# A nanobody interface with the bacterial UPF0237 protein CLMAG_52850

The starting design is a 118-residue nanobody (VHH) that sits mainly against the β-strands of its target, the bacterial UPF0237 protein CLMAG_52850. All structures and binding outcomes described here are computed, not measured.

Target sequence: MKSFVTVLGNDKVGIIHEVTSVLSKNNVNILDINQTLLEGYFTMVMLVDLSKMEIDFTELKDKLESKANEIEVSIKIQRADIFNSMYKI

Starting design: EVQLQESGGGLVQAGGSLRLSCAASGSDSIFLYMGWYRQAPGKQREVVAVIDLLGYAIYVDSVKGRFTISRDNAKNTVYLQMNSLKPEDTAVYYCNVRSSFAGGNQEWGKGTLVTVSS

Co-folded model of the target and the binder:
Amino acid sequence: MKSFVTVLGNDKVGIIHEVTSVLSKNNVNILDINQTLLEGYFTMVMLVDLSKMEIDFTELKDKLESKANEIEVSIKIQRADIFNSMYKI
Amino acid sequence: EVQLQESGGGLVQAGGSLRLSCAASGSDSIFLYMGWYRQAPGKQREVVAVIDLLGYAIYVDSVKGRFTISRDNAKNTVYLQMNSLKPEDTAVYYCNVRSSFAGGNQEWGKGTLVTVSS
């Protein structure tokens, strides 16, 4: 099962580290990543693999939301299957 | 090959509104970002707004609160609702998409002219 994770916020040290730490601690593998700065905003989109995840999707979403609040960025996760009919991924 | 079809430009009085649309076709790629850029006469092209595949958007300061970007993933279309238009918003507006992680490049539309009269 694949999902997209998006991160948006003011650029600051450690955003990638904090987000990827949540993923790695829960055995979520990163398949691809695109990160850029747009007008000083940190933007990142990741394709992740949940097939080996040790928690359920709702728990992962809650952990990412808690991390988002902690580091003051927006983090959203959505299953990629809603995109499969529109994109070949 | 990606094909971009822009519409919605035109002449409008200051304080008016326009809605730009850009439909993308001919691609199997995921568009990680869709956006609008503009180029005024004698100036370089600048970003107006960009929206990611999950719907989060960034705006240049000069349009915050007046412009709204949105996207319809089912139609592969990006929109720009432009309210409270000012003469300074006069420009050619270009649609831009950034395709999938692998091998994707930026693709640009041909542009649509927006003229805001005082």
């Amino acid at each position: 099962m694949k999902s997209f994770v998006t991160v948006l916020g003011n650029d600051k040290v450690g955003i990638i580290h904090e987000v990827t730490s949540v993923l790695s601690k829960n055995n979520v593998n990163i398949l691809d990543i695109n990160q850029t700065l747009l007008e000083g905003y940190f933007t990142m989109v990741m394709l992740v693999d949940l097939s080996k995840m040790e928690i359920d999707f709702t728990e992962l979403k809650d952990k990412l939301e808690s991390k988002a609040n902690e580091i003051e960025v927006s983090i959203k996760i959505q299953r990629a299957d809603i995109f499969n009919s529109m994109y070949k991924i | 090959e990606v094909q971009l079809q822009e519409s919605g430009g035109g002449l409008v009085q200051a304080g008016g509104s326009l809605r730009l649309s850009c439909a993308a076709s001919g691609s199997d790629s995921i568009f990680l970002y869709m956006g609008w850029y503009r180029q005024a006469p004698g100036k370089q092209r600048e970003v107006v707004a960009v929206i990611d595949l999950l719907g989060y958007a960034i705006y240049v300061d000069s349009v915050k609160g007046r412009f709204t970007i949105s996207r319809d993933n089912a139609k592969n279309t990006v929109y720009l609702q432009m309210n409270s238009l000012k003469p300074e918003d006069t420009a050619v507006y270009y649609c831009n998409v950034r395709s999938s992680f692998a091998g994707g490049n930026q693709e640009w539309g041909k542009g649509t002219l927006v003229t805001v009269s005082s």

Numbering is sequential along each chain, with no antibody scheme applied. The binder's CDR2 loop covers target strand residues including Phe4, Thr6, Leu8 and Lys76, while CDR1 reaches from target Val45 to Tyr87. In CDR3, Phe101 nestles among target Phe4, Asp32 to Asn34, and Val45 to Leu47. Each variant is made from the best design so far, called the template, and every change is in the binder.

## CDR1, position 53 and position 98

The first variant is Leu53Ile+Arg98Gln. Binder Leu53 rests on target Phe4 and Phe83, while Arg98 in CDR3 grazes target Thr36 and Leu38. In a word, predicted binding is better. Ile53 keeps the Phe4 contact, Gln98 brushes target Asn34, and binder Ile30 picks up target Phe83. This variant alone cannot divide the credit, and both changes enter the template.

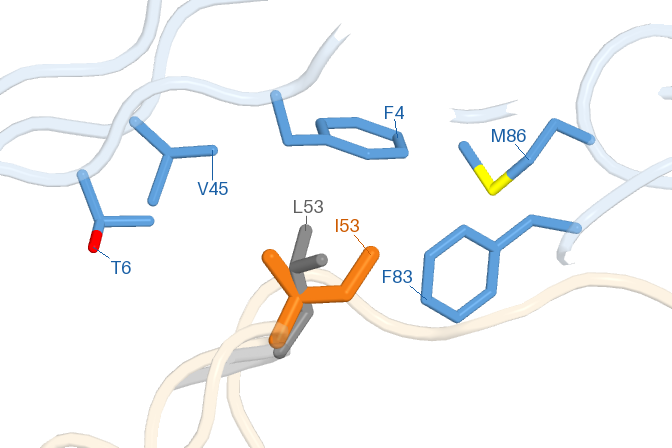
Leu53Ile is shown with the old side chain in gray, the new one in orange, and target Phe4, Thr6, Val45, Phe83 and Met86 in blue. Each close-up shows one of several predicted models, with close polar atoms joined by dashes; the discussion ignores those that don't recur across predictions.

Phe31Leu replaces a CDR1 ring that has no lasting contact with the target. We would expect this variant to bind more weakly than the template. Leu31 just reaches target Tyr87, but binder Ile30 leaves target Phe83, and a hydrogen bond from the binder's Leu54 backbone to target Lys76 disappears. The ring may help by supporting the shape of the binding loops.

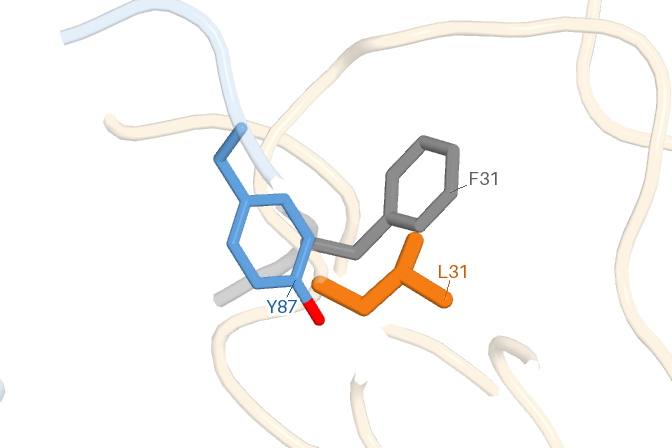
Phe31Leu is shown beside target Tyr87.

Ile30Ser puts a small polar residue where isoleucine lies against the target's helical Phe83 and Met86. The result is predicted to be a looser binder than the template. Ser30 hydrogen-bonds to the backbone of target Met86 and Tyr87, but the binder loses its Leu54 backbone bond and the packing of Tyr56 on target Leu8 and Ser74. The new polar contacts apparently do not repay these losses.

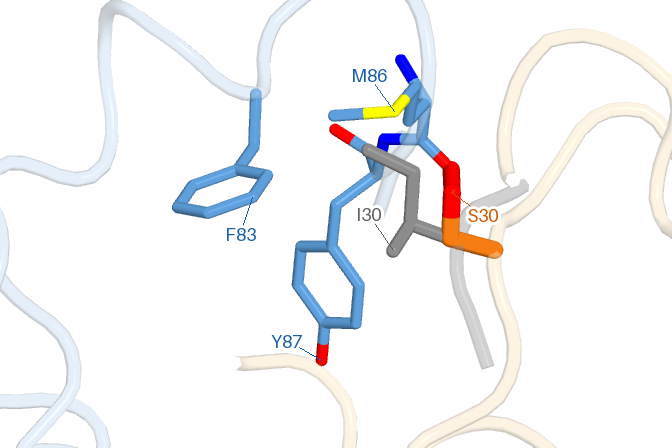
Ile30Ser is shown with target Phe83, Met86 and Tyr87.

Asp28Gln+Ile30Met changes the same isoleucine along with a CDR1 aspartate that skims target Lys88. Against the template, the variant loses on predicted affinity. Gln28 finds no stable partner, Met30 lies on target Phe4 and Tyr87 instead of the helix, and the binder's Leu54 backbone bond is again missing. Altered CDR1 packing may be responsible, though neither change is isolated.

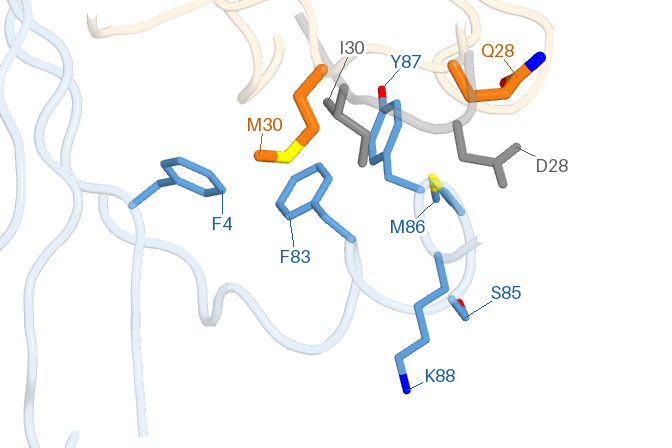
Asp28Gln+Ile30Met is shown with target Phe4, Phe83, Met86, Tyr87 and Lys88.

Ile53Leu restores the original residue where isoleucine contacts target Phe4. In the model, this makes for a worse binder. Leu53 meets target Phe4 and Val45, but binder Leu54 loses both Phe4 and its backbone bond, and binder Ile58 parts from target Leu8. Isoleucine therefore contributes in its own right, perhaps because its β-branched shape seats the rest of CDR2 better.

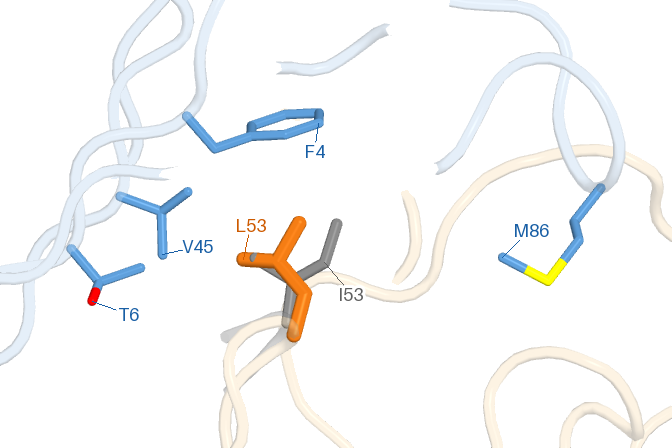
Ile53Leu is shown with target Phe4, Thr6, Val45 and Met86.

Ser29Ile alters a CDR1 serine with no consistent target partner. Following this change, the complex shows impaired binding in the prediction. Ile29 only grazes target Tyr87, while the binder gives up the Ile30 contact with target Phe83 and the Leu54 backbone bond. The extra hydrophobic bulk seems to disturb its neighbors while burying little surface.

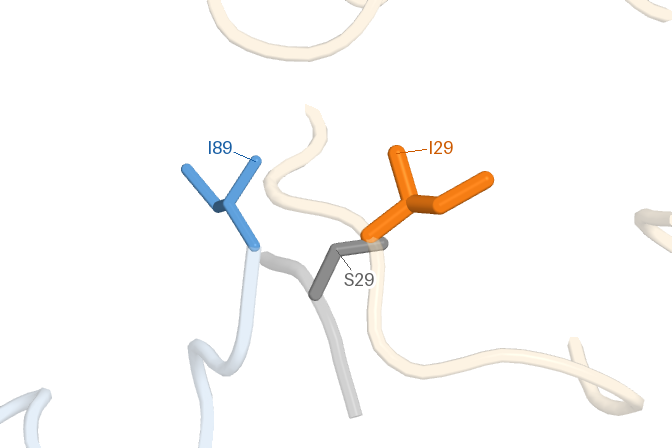
Ser29Ile is shown near target Ile89.

Asp28Thr removes the negative charge that lightly contacts target Lys88. The predicted effect is best summed up as neutral, and the template stays. Thr28 makes no lasting contact, and binder Ile30 again leaves target Phe83. This suggests that neither the charge nor that particular Ile30 contact is essential.

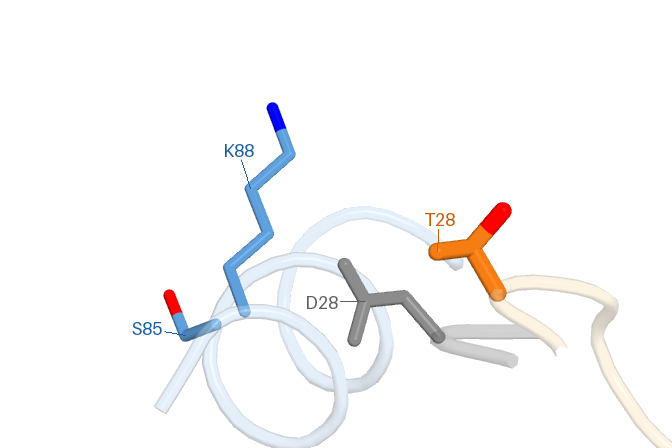
Asp28Thr is shown with target Ser85 and Lys88.

## CDR2 over the target's strands

Tyr56Gly removes an aromatic side chain that lies across target Leu8, Ser74 and Lys76. For this variant, we would expect binding to be far stronger than the template's. Gly56 retains only slight contact with Leu8 and Lys76, so the contacts do not explain the gain. Glycine may relieve crowding or allow a backbone conformation that is costly for tyrosine. The change is carried forward.

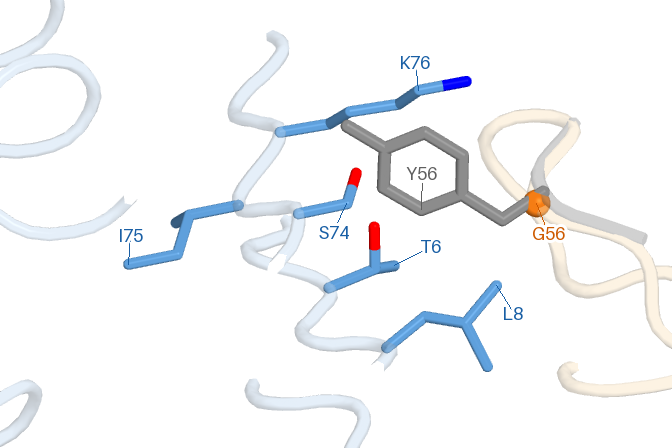
Tyr56Gly is shown with target Thr6, Leu8, Ser74, Ile75 and Lys76.

## CDR1 and CDR3

Phe31Leu+Gln98Arg changes the binder's noncontacting phenylalanine and the glutamine that brushes target Asn34. The resulting nanobody is modelled as a looser binder than the template. Leu31 and Arg98 make glancing contacts with target Tyr87 and Leu38, respectively. Hydrogen bonds appear to target Thr6, Glu39 and the Met44 backbone, while one between binder Lys64 and target Tyr41 is lost. Added hydrogen bonds evidently do not ensure a better prediction.

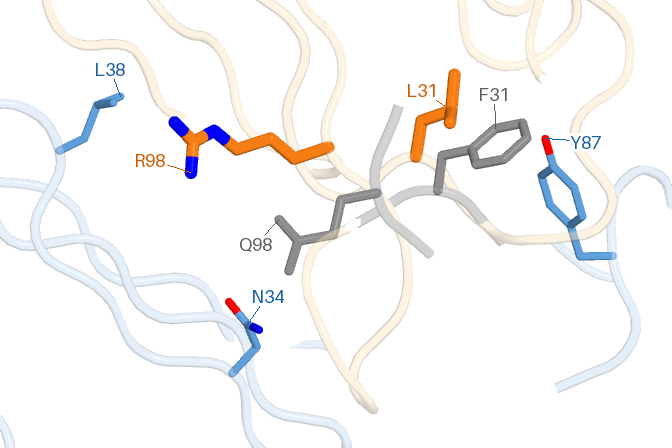
Phe31Leu+Gln98Arg is shown with target Asn34, Leu38 and Tyr87.

Phe31Leu is next made alone in the Gly56 template, where the ring still has no steady partner on the target. The variant loses to the template on computed affinity. Leu31 has no such partner either, so the contacts offer no explanation. An indirect, structural role for the ring remains plausible.

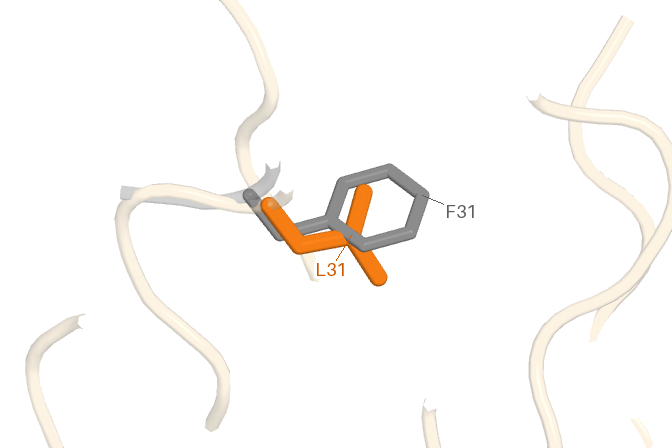
Phe31Leu is shown with no target residue close enough to be drawn.

Gln98Arg alone returns arginine to the position bordering target Asn34. Against this target, it is predicted to make a worse binder. Arg98 skims target Thr36 and Leu38, and contacts form elsewhere with target Val45, Met44 and Glu39, but the binder's Lys64 bond to target Tyr41 is lost. Glutamine is thus preferred independently, possibly because a long, charged side chain finds no acidic partner here.

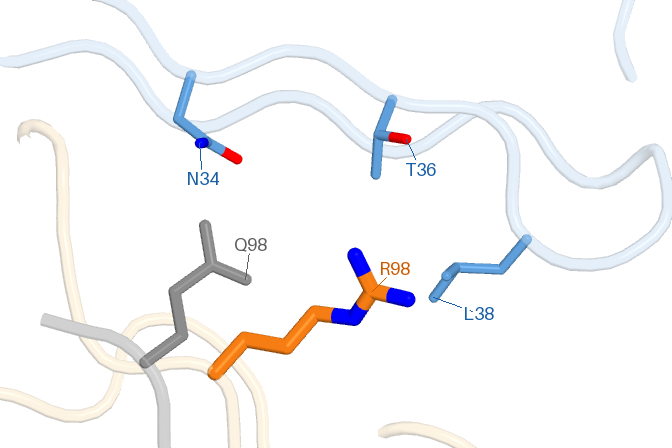
Gln98Arg is shown with target Asn34, Thr36 and Leu38.

Ser29Tyr+Gln98Arg pairs that reversion with the replacement of a serine now lightly touching target Tyr87. Following these changes, the modelled complex shows impaired binding. Tyr29 settles on target Lys88 and Ile89, but binder Asn76 and Lys64 lose their hydrogen bonds to target Tyr87 and Tyr41. Arginine alone could account for the decline, leaving the tyrosine's own effect uncertain.

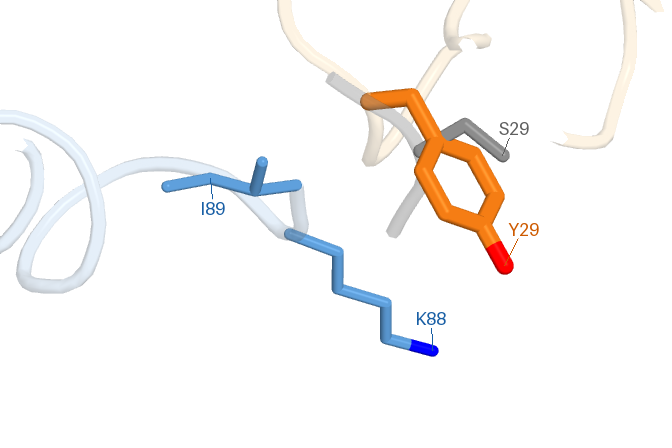
Ser29Tyr is shown with target Lys88 and Ile89.

Tyr33Val shortens a CDR1 side chain that leans on target Val45. Put in one word, the prediction is worse. Val33 scarcely reaches target Thr43 and Val45, and the binder's Lys64 bond is lost, although binder Leu32 gains packing and Asp52 bonds to target Thr6. Valine is probably too short to cover the strand as the ring does.

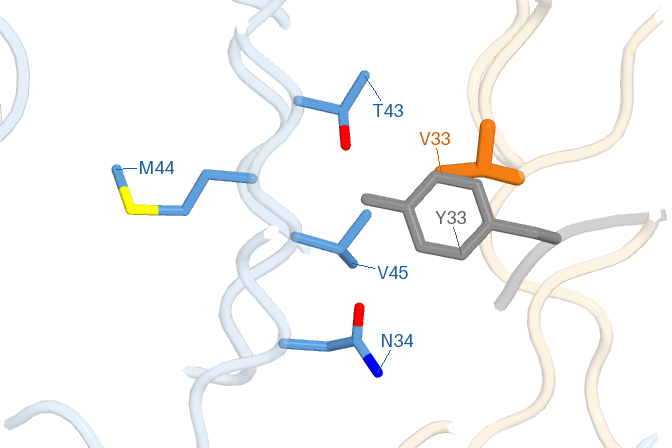
Tyr33Val is shown with target Asn34, Thr43, Met44 and Val45.

Ser100Leu enlarges a CDR3 residue in marginal contact with target Asn34. Binding is expected to be far weaker than the template's. Leu100 now presses on target Phe4, while the adjacent binder Phe101 loses its contact with that ring. The leucine likely competes with a well-seated aromatic anchor for the same surface.

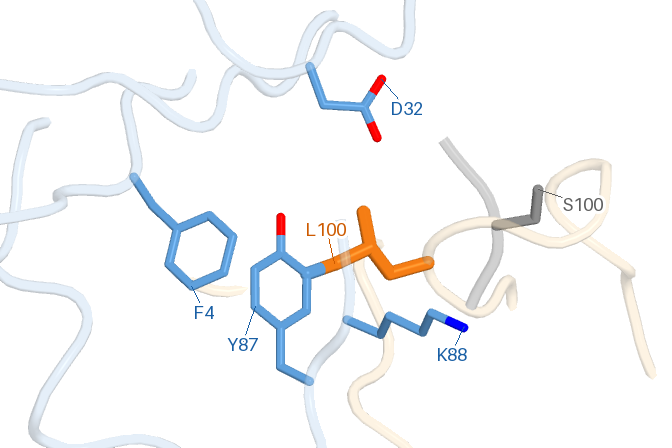
Ser100Leu is shown with target Phe4, Asp32, Tyr87 and Lys88.

Phe31Leu+Gly103Pro replaces the noncontacting CDR1 ring and a CDR3 glycine that grazes target Asn34. The result is predicted to bind about as tightly as the template, which is retained. Neither new residue holds a target contact. Binder Tyr33 gains hydrogen bonds to the target backbone at Met44 and Val45, but binder Lys64 loses its bond and Glu46 approaches the like-charged target Glu39. Proline may offset the cost of Leu31 by stiffening CDR3, although it is not tested alone.

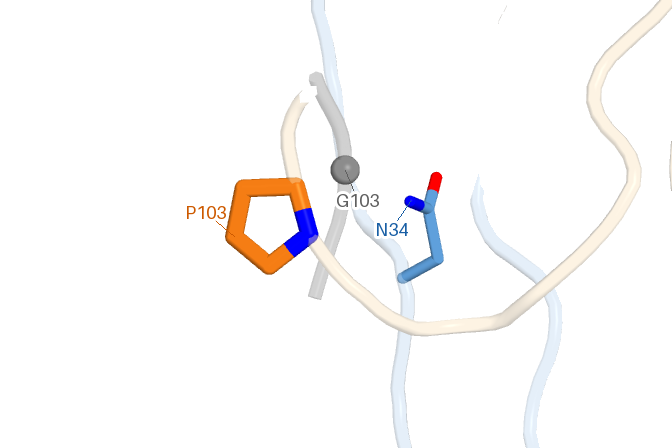
Gly103Pro is shown beside target Asn34.

## Positions bordering target Lys76, Tyr87 and Asn34

Gly55Leu adds a side chain to a CDR2 position that only just meets target Lys76. Against the template, this variant wins on predicted affinity and is carried forward. Leu55 touches Lys76 just as lightly, so the contacts leave the improvement unexplained. With glycine now at position 56, leucine may usefully restrict an otherwise flexible turn.

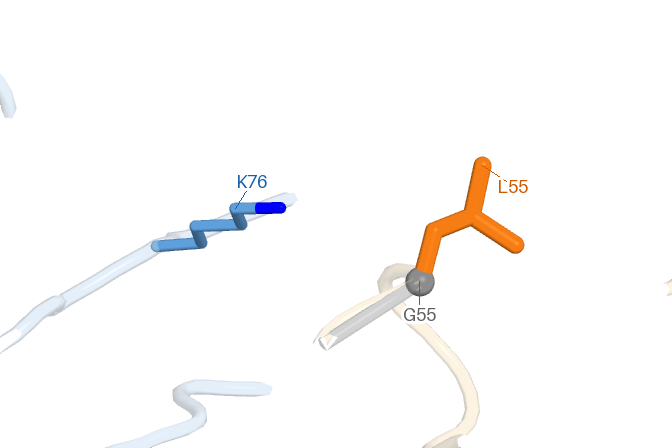
Gly55Leu is shown beside target Lys76.

Phe31Leu+Gln98Arg is then made in the Leu55 template, where Phe31 still lacks a stable contact and Gln98 brushes target Asn34. The pair makes for a far worse binder in the prediction. Leu31 grazes target Tyr87 and Arg98 rests on target Leu38. Despite some gains elsewhere, binder Ile58 leaves target Thr43, and the backbones of binder Leu54 and Phe101 lose their bonds to target Lys76 and Asn34. Loosening CDR2 and CDR3 together may explain the size of the drop.

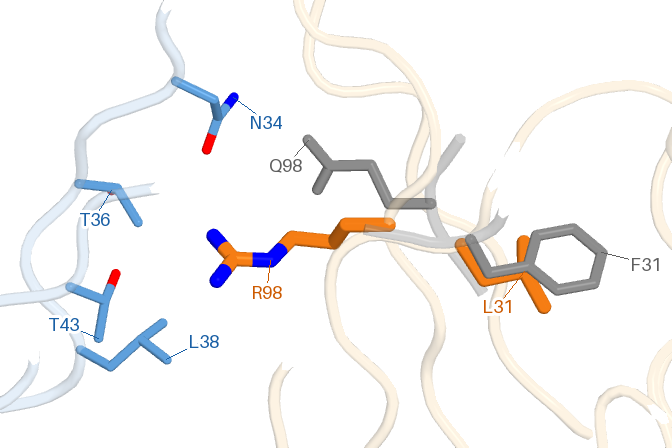
Phe31Leu+Gln98Arg is shown with target Asn34, Thr36, Leu38 and Thr43.

## The interface as a whole

The best design carries Leu53Ile+Gly55Leu+Tyr56Gly+Arg98Gln. It is predicted to bind far better than the starting design, and its interface is modelled with confidence.

Final design: EVQLQESGGGLVQAGGSLRLSCAASGSDSIFLYMGWYRQAPGKQREVVAVIDILLGAIYVDSVKGRFTISRDNAKNTVYLQMNSLKPEDTAVYYCNVQSSFAGGNQEWGKGTLVTVSS

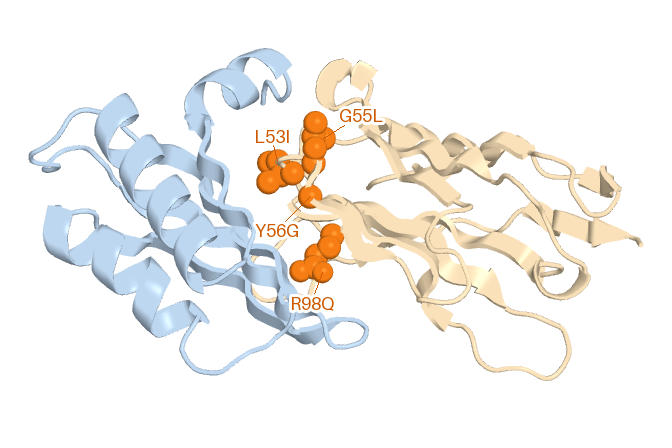
The final complex is shown with the target in pale blue, the binder in pale orange, and the side chains that differ from the start as orange spheres.

The predictions favor a binder that covers the target's strands with hydrophobic side chains. Binder Ile30, Ile53, Leu54 and Phe101 converge on target Phe4, Tyr33 covers target Val45, and Val50 and Ile58 meet target Leu38. Hydrogen bonds run from the binder's Leu54 and Phe101 backbones to target Lys76 and Asn34, and from its framework to target Tyr41 and Tyr87. Every variant that loses the Leu54 bond is predicted to bind worse.

In CDR2, the predictions prefer β-branched isoleucine at 53, leucine at 55 and, most strongly, glycine in place of tyrosine at 56. Elsewhere in the binder they favor isoleucine at 30, aromatic rings at 31 and 33, neutral glutamine at 98 and a small residue at 100, while position 28 tolerates threonine. They give no support to added bulk at 29, and they argue against arginine at 98 and especially leucine at 100, beside Phe101. Overall, they favor keeping the existing anchors well seated over adding contacts at their expense.